Scientist: The target is a DUF4476 domain-containing protein from Flavobacteriaceae: MKLTNDQFEASAYIFEKANGNKKTEYEEELIAESGLAELKPNELKIQIINGLNSGLYSDSNERISAYWTLSKIHDTNLIHDFRKWLKTEFENQEPLAVYQLMIALGNLEEPIFNKNRTGSAFNETELNLRDAENYLKSL

The starting antibody Fv, with heavy (HC) and light (LC) chains each numbered sequentially, is: VH: QVQLQESGAGLVKPSETLSLTCGVAGGLSSDPIYSWIRQPPGKGLEWIGEIRFNGKTYYNPSLKSRVTISVDTSKSQFSLKLSSVTAADTAVYYCAREDYDWKTGTISVYWGQGTLVTVSS VL: DIQMTQSPSILSASVGDRVTITCRASQSVSDYLAWYQQKPGKAPTLVIYDASNLESGVPSRFSGTESGTEFTLTISSLQPDDFATYYCQQENSLPKTFGQGTKLEIK

Predicted complex (target, then binder):
């Protein structure tokens, strides 16, 4: 089943709660309104992964939200999936999706960004693509 | 170091649109929160609104539909538009960025220097 | 909207004094309460987050406590650098709201 943008945001909060982060009142209200509160976090993770792998999210903004949401799990078992999706987004020339996957991998302590970078990565499209390609080649 | 800088016209005529940009330099973050805050001269602070990673915006109801916050990722900027301004909108406008470090649970908040916008004919 | 009421509005004190500034929320904000310091002509700077956590680089003479809907910023021994205006802000509910401010002045 396809998640909405609000449901991706609620999923991120559910994953953060599962990691011990408490949430504000308005974040708890979003979880409650999403219809996702009764799902176990692992079931929700699997649903999002399956949606991505089956091509359910044709809009790059939807895939970006999914990658962002999954990154909140901080699960090293997702490194393989993030790498696979990174390769696909890179080949399809989707630099914002590439950026989000680079952030997800970096949060798992992968050496995805060149260590000399000091600027704001979300606007450095050419450097992001260069570093993503270098990372993929090093695998 | 994260650095923020507001820019835009310092004088706006009544009924027109106030338009500001915030340039962001430095600091990698997975999901920063970008916000605008204003302070009328000699008065307190008012939260205008914020924009989250996924483009979701939250606005102060007191400003209703007059406010638009947006991000231009190609320029490393986020912006504020406030329509139909009056003298009551004269204030110093600040942009800010909040980062959360998931490993330590710590919060960092970075502010721009502020820019005065005067609404006058 | 959650209203944040600070007291006092103006506090006169001398270097070395212990000072206390209070902020009361009109309803529960959990511990999602920040304290900001602002000097004239400058942007605010974060002092305390989540009611009691000191921001990096803030001197240990600053502390924050909460009891129900009442929040307190304490400076244990006032220094010349501490004369400023202080604002509380709740972040639990939207809109995020500030107190009206407390101006801490030299006596």
């Amino acid at each position: 089943m396809k998640l909405t943008n609000d449901q991706f945001e609620a999923s991120a909060y559910i994953f953060e709660k599962a990691n011990g982060n408490k949430k504000t009142e308005y974040e708890e209200e979003l979880i409650a309104e999403s219809g996702l509160a009764e799902l176990k976090p692992n079931e929700l993770k699997i649903q999002i992964i399956n949606g991505l792998n089956s091509g359910l999210y044709s809009d790059s903004n939807e895939r970006i939200s999914a990658y962002w949401t999954l990154s909140k799990i901080h699960d090293t078992n997702l490194i393989h999936d993030f790498r696979k999706w990174l390769k696909t987004e890179f080949e399809n020339q989707e630099p914002l999706a590439v950026y989000q996957l680079m952030i997800a991998l970096g949060n798992l302590e992968e050496p995805i960004f060149n260590k000399n970078r000091t600027g704001s990565a979300f606007n450095e499209t050419e450097l992001n693509l260069r570093d993503a390609e270098n990372y993929l080649k090093s695998l | 170091q994260v650095q923020l800088q507001e820019s835009g016209a310092g004088l706006v005529k009544p009924s027109e649109t106030l338009s500001l940009t915030c340039g962001v330099a430095g600091g990698l973050s997975s999901d920063p929160i970008y916000s605008w805050i204003r302070q009328p001269p000699g008065k307190g602070l008012e939260w205008i609104g914020e924009i989250r990673f996924n483009g979701k915006t939250y606005y102060n109801p007191s400003l209703k539909s007059r406010v638009t916050i947006s991000v231009d990722t190609s320029k490393s900027q986020f912006s504020l538009k406030l329509s139909s301004v009056t003298a009551a909108d004269t204030a110093v406008y600040y942009c800010a960025r909040e980062d959360y470090d998931w490993k330590t649970g710590t919060i960092s908040v970075y502010w721009g220097q502020g820019t005065l916008v005067t609404v006058s004919s | 909207d959650i209203q944040m009421t600070q007291s006092p509005s103006i506090l006169s004190a001398s270097v070395g004094d212990r000072v206390t500034i209070t902020c009361r929320a009109s309803q529960s904000v959990s511990d999602y309460l920040a304290w900001y310091q602002q000097k004239p002509g400058k942007a605010p700077t974060l002092v305390i987050y989540d009611a009691s956590n000191l921001e990096s680089g803030v001197p240990s003479r600053f502390s924050g406590t909460e009891s129900g809907t009442e929040f307190t910023l304490t400076i244990s021994s006032l220094q010349p650098d501490d004369f400023a205006t202080y604002y509380c802000q709740q972040e639990n509910s939207l809109p995020k709201t500030f107190g009206q401010g407390t101006k801490l002045e030299i006596k």

Colleague: Every structure and outcome here comes from computation rather than measurement.

Scientist: Does predicted binding rise after HC S30F, HC F53V and LC D31K?

Colleague: No, it falls, so the starting design remains the current lead. HC F30 in CDR-H1 gains packing against target I103, G106, N107 and F113. But shrinking HC F53 in CDR-H2 gives up target I64 and Q100, keeping only W68, and reversing the charge of LC D31 removes its salt bridge to target K22. Either loss could outweigh the gain.

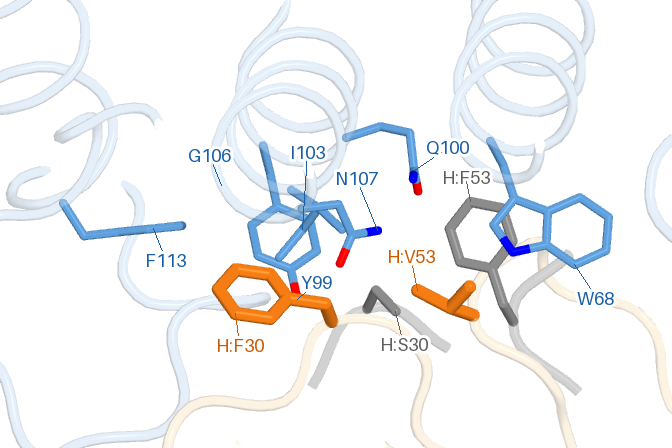
HC S30F and HC F53V near target W68, Q100, I103 and F113, with old side chains gray, new ones orange and target residues blue. The close-ups each come from a single predicted structure, whose polar contacts are dashed; the text follows the consensus of the predictions, so the two can differ.

Scientist: Would HC Y34F with HC N54E make binding worse or better?

Colleague: Neither, by the prediction, and the edits are dropped. HC Y34 in CDR-H1 only grazes target F122, so phenylalanine has little contact to lose. In CDR-H2, HC E54 replaces faint contacts with packing against target I64 and a hydrogen bond to S65, without an evident net benefit.

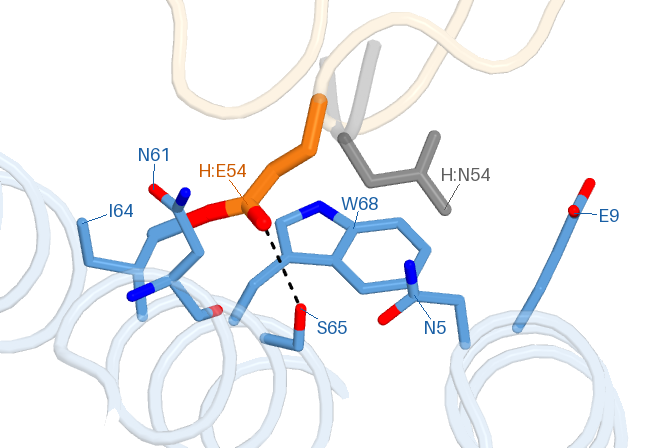
HC N54E beside target E9, I64, S65 and W68.

Scientist: Compare the variant carrying HC G26T, HC R52V and HC K56H with the current lead. Which is expected to bind more tightly?

Colleague: The current lead, by far. There, HC R52 in CDR-H2 hydrogen-bonds to target Y13 and Y26, HC K56 pairs with target D6, and HC G26 hardly reaches the surface. Valine cannot make arginine's hydrogen bonds, a plausible cause, but the variant cannot be placed reliably and no edit is isolated.

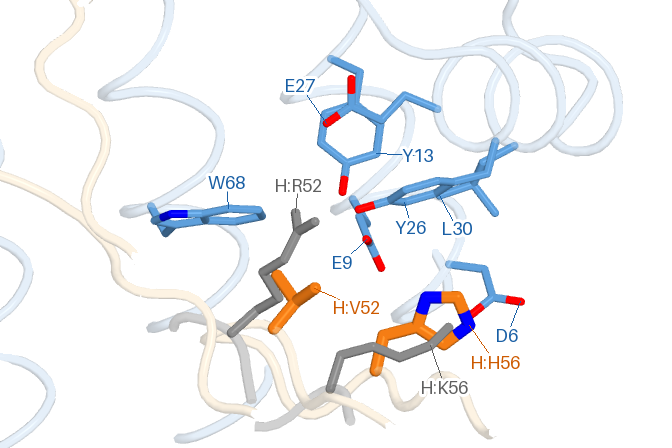
HC K56H and HC R52V near target D6, Y13, Y26 and E27.

Scientist: With HC K56L, HC W102F and LC S30D, does the antibody retain less affinity?

Colleague: No, it is predicted to hold more, and all three edits carry forward. HC L56 trades the salt bridge with target D6 for packing against E9 and L30. In CDR-H3, the smaller ring of HC F102 keeps target H74 and adds N107. In CDR-L1, LC D30 turns a glancing contact with target K22 into a salt bridge, giving that lysine another acidic partner. Any of these may contribute.

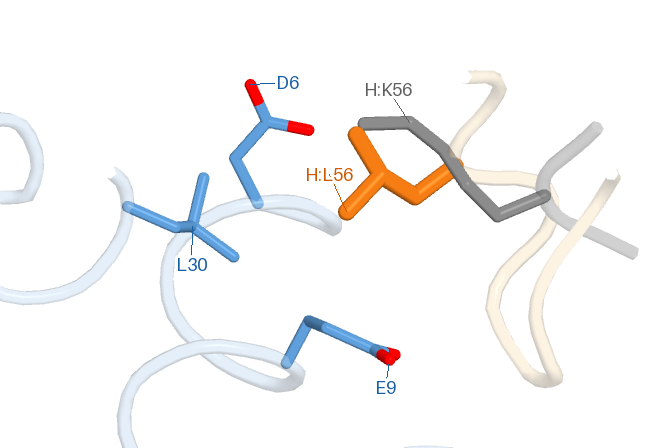
HC K56L beside target D6, E9 and L30.

Scientist: Is HC Y100R with LC K96T an improvement or a regression?

Colleague: A large regression in predicted binding. In the current lead, HC Y100 in CDR-H3 only brushes target N21, while LC K96 in CDR-L3 lies against target Y26 and hydrogen-bonds to it. Threonine is probably too short to do likewise, though the arginine could also be responsible. The variant's placement is too uncertain to reveal new contacts.

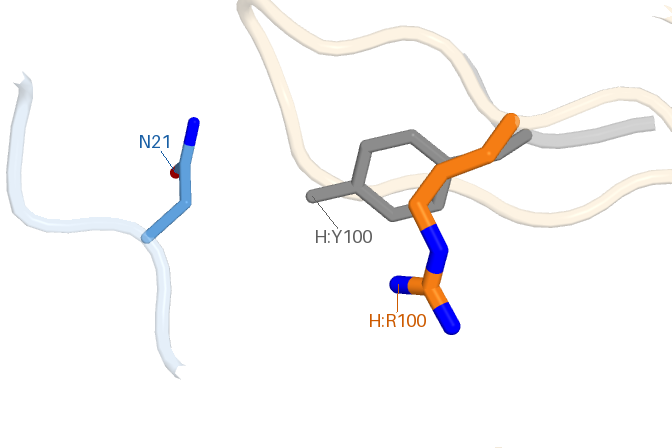
HC Y100R beside target N21.

Scientist: Is binding diminished in the HC F102E variant?

Colleague: Yes, modelled binding is diminished. The ring rests against target H74 and N107. Glutamate instead makes a salt bridge to target K72 and a hydrogen bond to H74, but sits near the like charge of target E16. Repulsion and lost packing may cost more than those polar contacts return.

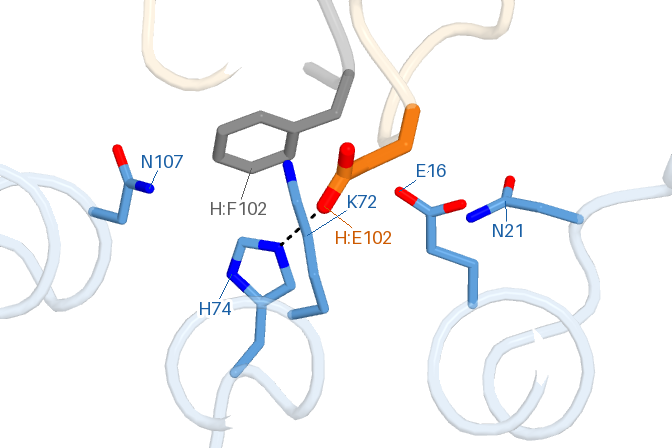
HC F102E among target E16, K72, H74 and N107.

Scientist: Does binding rise after HC Y58L?

Colleague: No, it is predicted to fall sharply. Both side chains contact target Y26 from CDR-H2, but with leucine, HC E50 and HC R52 lose their hydrogen bonds to that tyrosine. HC R52 also switches its salt bridge from target E27 to E9. This suggests that HC Y58 helps organize the surrounding polar network.

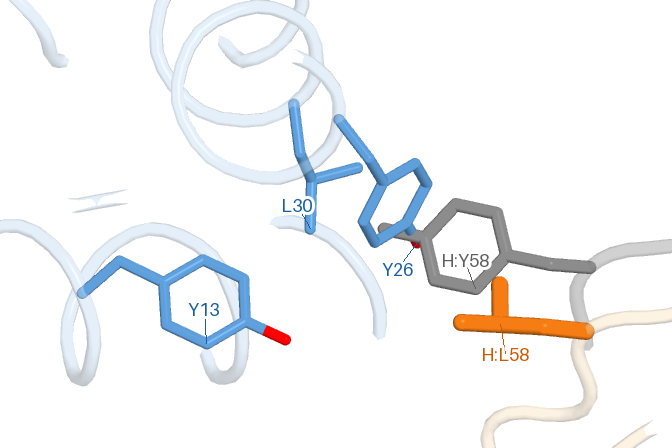
HC Y58L beside target Y13, Y26 and L30.

Scientist: Hypothetically, would LC Y32Q make this a worse binder or a better one?

Colleague: Far worse, according to the prediction. This CDR-L1 tyrosine spreads across target K22, K23 and T24, whereas glutamine keeps only T24. A broad ring seems to cover this loop better than a flexible amide. HC S30 gains a hydrogen bond to target N107, apparently too little to compensate.

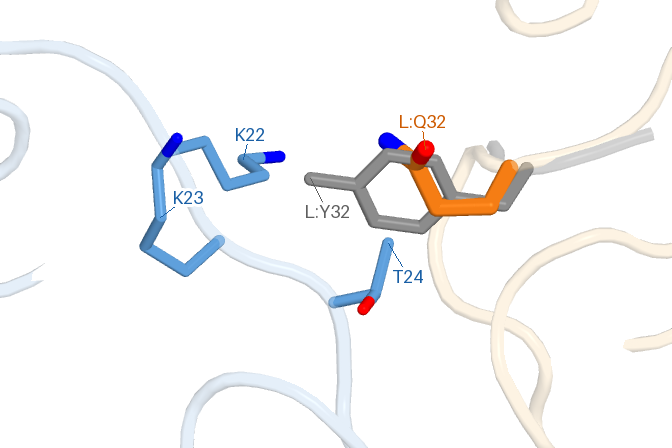
LC Y32Q beside target K22, K23 and T24.

Scientist: Which binds more tightly, the HC G105R variant or the current lead?

Colleague: The variant is predicted to, and it becomes the current lead. Glycine makes no lasting target contact from CDR-H3, while arginine reaches out to hydrogen-bond with the backbone of target N19. Hydrogen bonds also appear between the HC S30 backbone and target W68, and between HC N54 and target E9, so some benefit may be indirect.

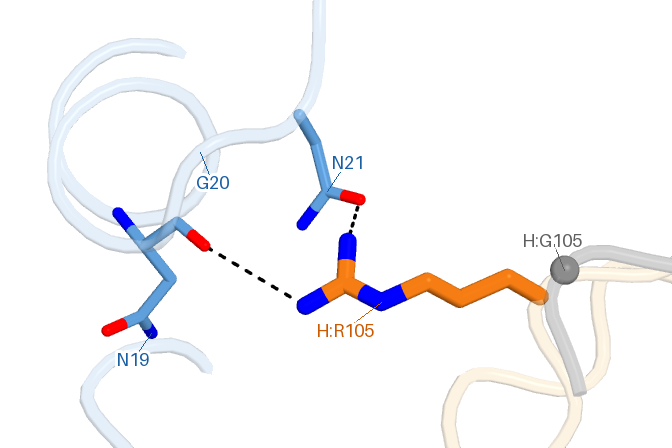
HC G105R near target N19, G20 and N21.

Scientist: Does a variant with HC L56K, HC F102W and HC R105G retain less affinity?

Colleague: Yes, its computed affinity is lower. These edits restore the starting residues. HC K56 regains target D6 but gives up packing against E9 and L30. HC W102 hydrogen-bonds to target H74 but loses N107, and HC G105 loses the bond to target N19. That agrees with the earlier gains without separating their shares.

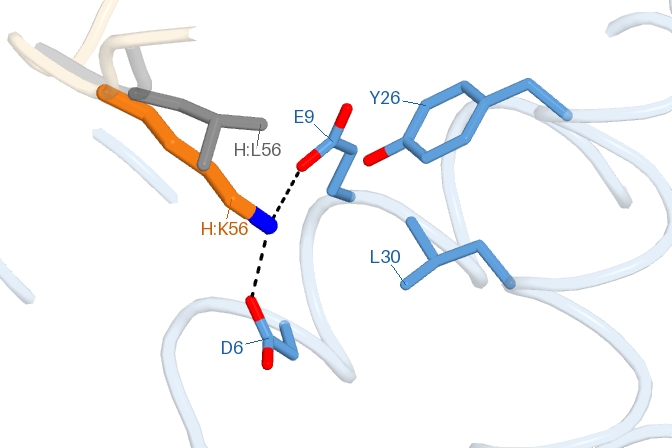
HC L56K near target D6, E9 and L30, with the old binder laid onto the new pose.

Scientist: In terms of binding, is HC K103L with LC E91D an improvement or a regression?

Colleague: A predicted improvement, and both edits are kept. In CDR-H3, HC L103 exchanges a salt bridge with target E109 for packing against H74. Its neighbor HC F102 now lies against target E16 and K72, with a backbone hydrogen bond to N21. LC position 91 only skims target T24 and Y26 with either acid. A better-seated CDR-H3 is a reasonable inference, but either edit could bring that about.

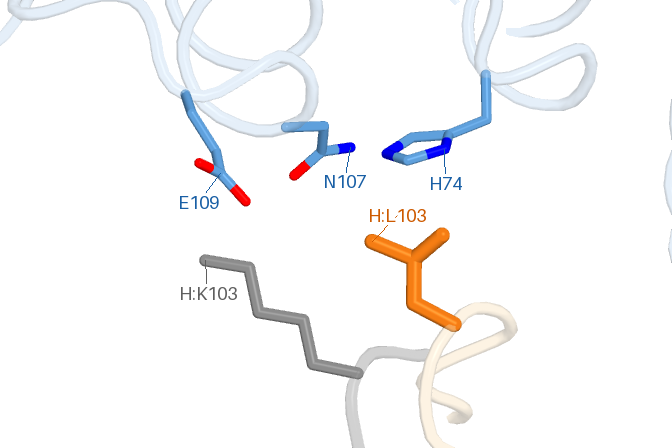
HC K103L near target H74, N107 and E109.

Scientist: Is binding diminished with HC N54D and HC L103T?

Colleague: Yes, greatly, in the prediction. In the current lead, HC N54 nestles against target N5 and W68 and hydrogen-bonds to E9 and S65. Aspartate would replace a hydrogen-bond donor with a negative charge beside target E9, and HC T103 would offer target H74 less nonpolar surface. Both explanations are tentative, since no dependable bound arrangement emerges.

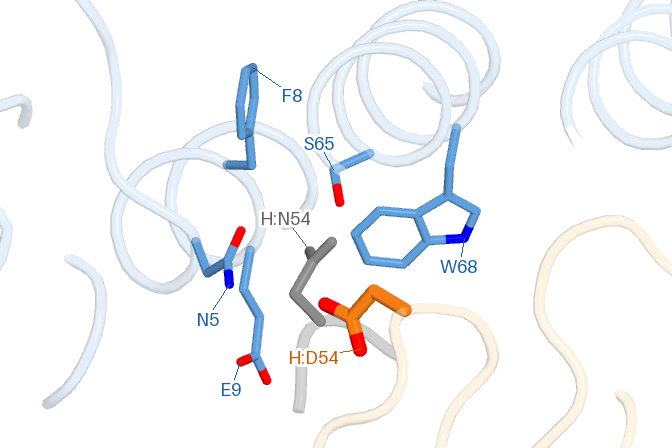
HC N54D among target N5, E9, S65 and W68.

Scientist: Does binding rise after HC G26N and HC L56R?

Colleague: No, it is expected to fall. HC N26 in CDR-H1 just grazes target S120, where glycine has no stable contact. HC R56 swaps packing against target L30 for a salt bridge with D6. As with lysine, that trade appears unfavorable, although HC position 56 never changes alone.

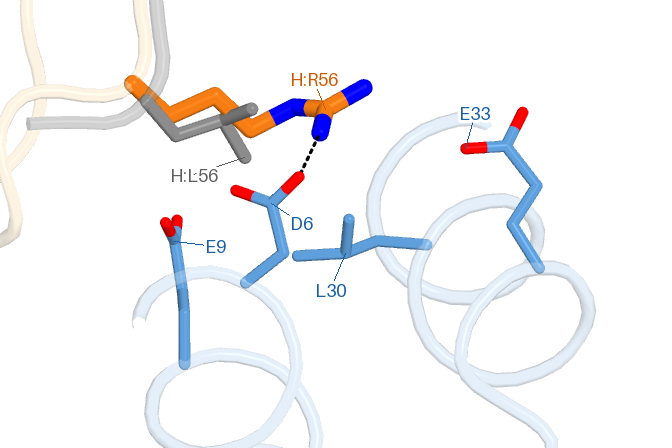
HC L56R near target D6, E9, L30 and E33.

Scientist: Would HC N54M make binding worse or better?

Colleague: Worse, as modelled. Methionine touches target N5, F8, E9, S65 and W68, but asparagine's hydrogen bonds to E9 and S65 disappear. Farther away, target Y26 loses its packing with HC Y58 and its hydrogen bond with LC K96. Broader packing here seems a poor substitute for the amide's polar contacts.

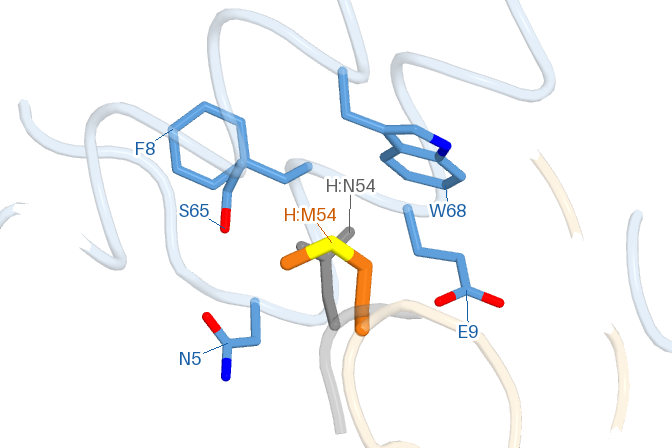
HC N54M among target N5, F8, E9, S65 and W68.

Scientist: Which design comes out best overall?

Colleague: The one carrying HC K56L, HC W102F, HC K103L, HC G105R, LC S30D and LC E91D. Its interface is confidently modelled, and its predicted binding is far better than at the start. Its sequence is: VH: QVQLQESGAGLVKPSETLSLTCGVAGGLSSDPIYSWIRQPPGKGLEWIGEIRFNGLTYYNPSLKSRVTISVDTSKSQFSLKLSSVTAADTAVYYCAREDYDFLTRTISVYWGQGTLVTVSS VL: DIQMTQSPSILSASVGDRVTITCRASQSVDDYLAWYQQKPGKAPTLVIYDASNLESGVPSRFSGTESGTEFTLTISSLQPDDFATYYCQQDNSLPKTFGQGTKLEIK

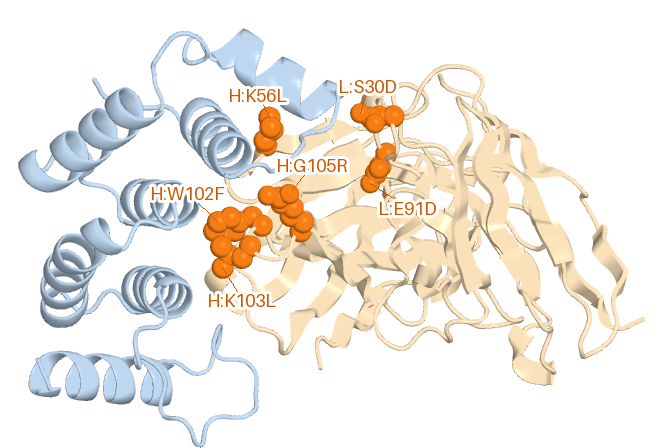
The final complex, with the target pale blue, the binder pale orange and side chains that differ from the start as orange spheres.

Scientist: What does this target want from a binder?

Colleague: The predictions favor aromatic packing supported by well-placed hydrogen bonds. Target Y26 is surrounded by the ring of HC Y58 and the polar groups of HC E50, HC R52 and LC K96. The target's K22 to T24 loop suits the ring of LC Y32, with acids at LC 30 and 31 facing the lysine. Around target W68, the favored pair is aromatic HC F53 and the amide of HC N54, although glutamate there performs on par in an earlier, paired variant.

In CDR-H3, the predictions favor phenylalanine at HC 102 and an arginine at HC 105 that reaches the target backbone. Leucines at HC 56 and 103, against target L30 and H74, appear preferable to salt-bridging residues, though that evidence comes from combined edits.

They disfavor leucine at HC 58, glutamine at LC 32, an acid at HC 102 near target E16, and methionine or possibly aspartate at HC 54. An added salt bridge or extra packing needs to be weighed against the contacts it displaces, including those of neighboring residues.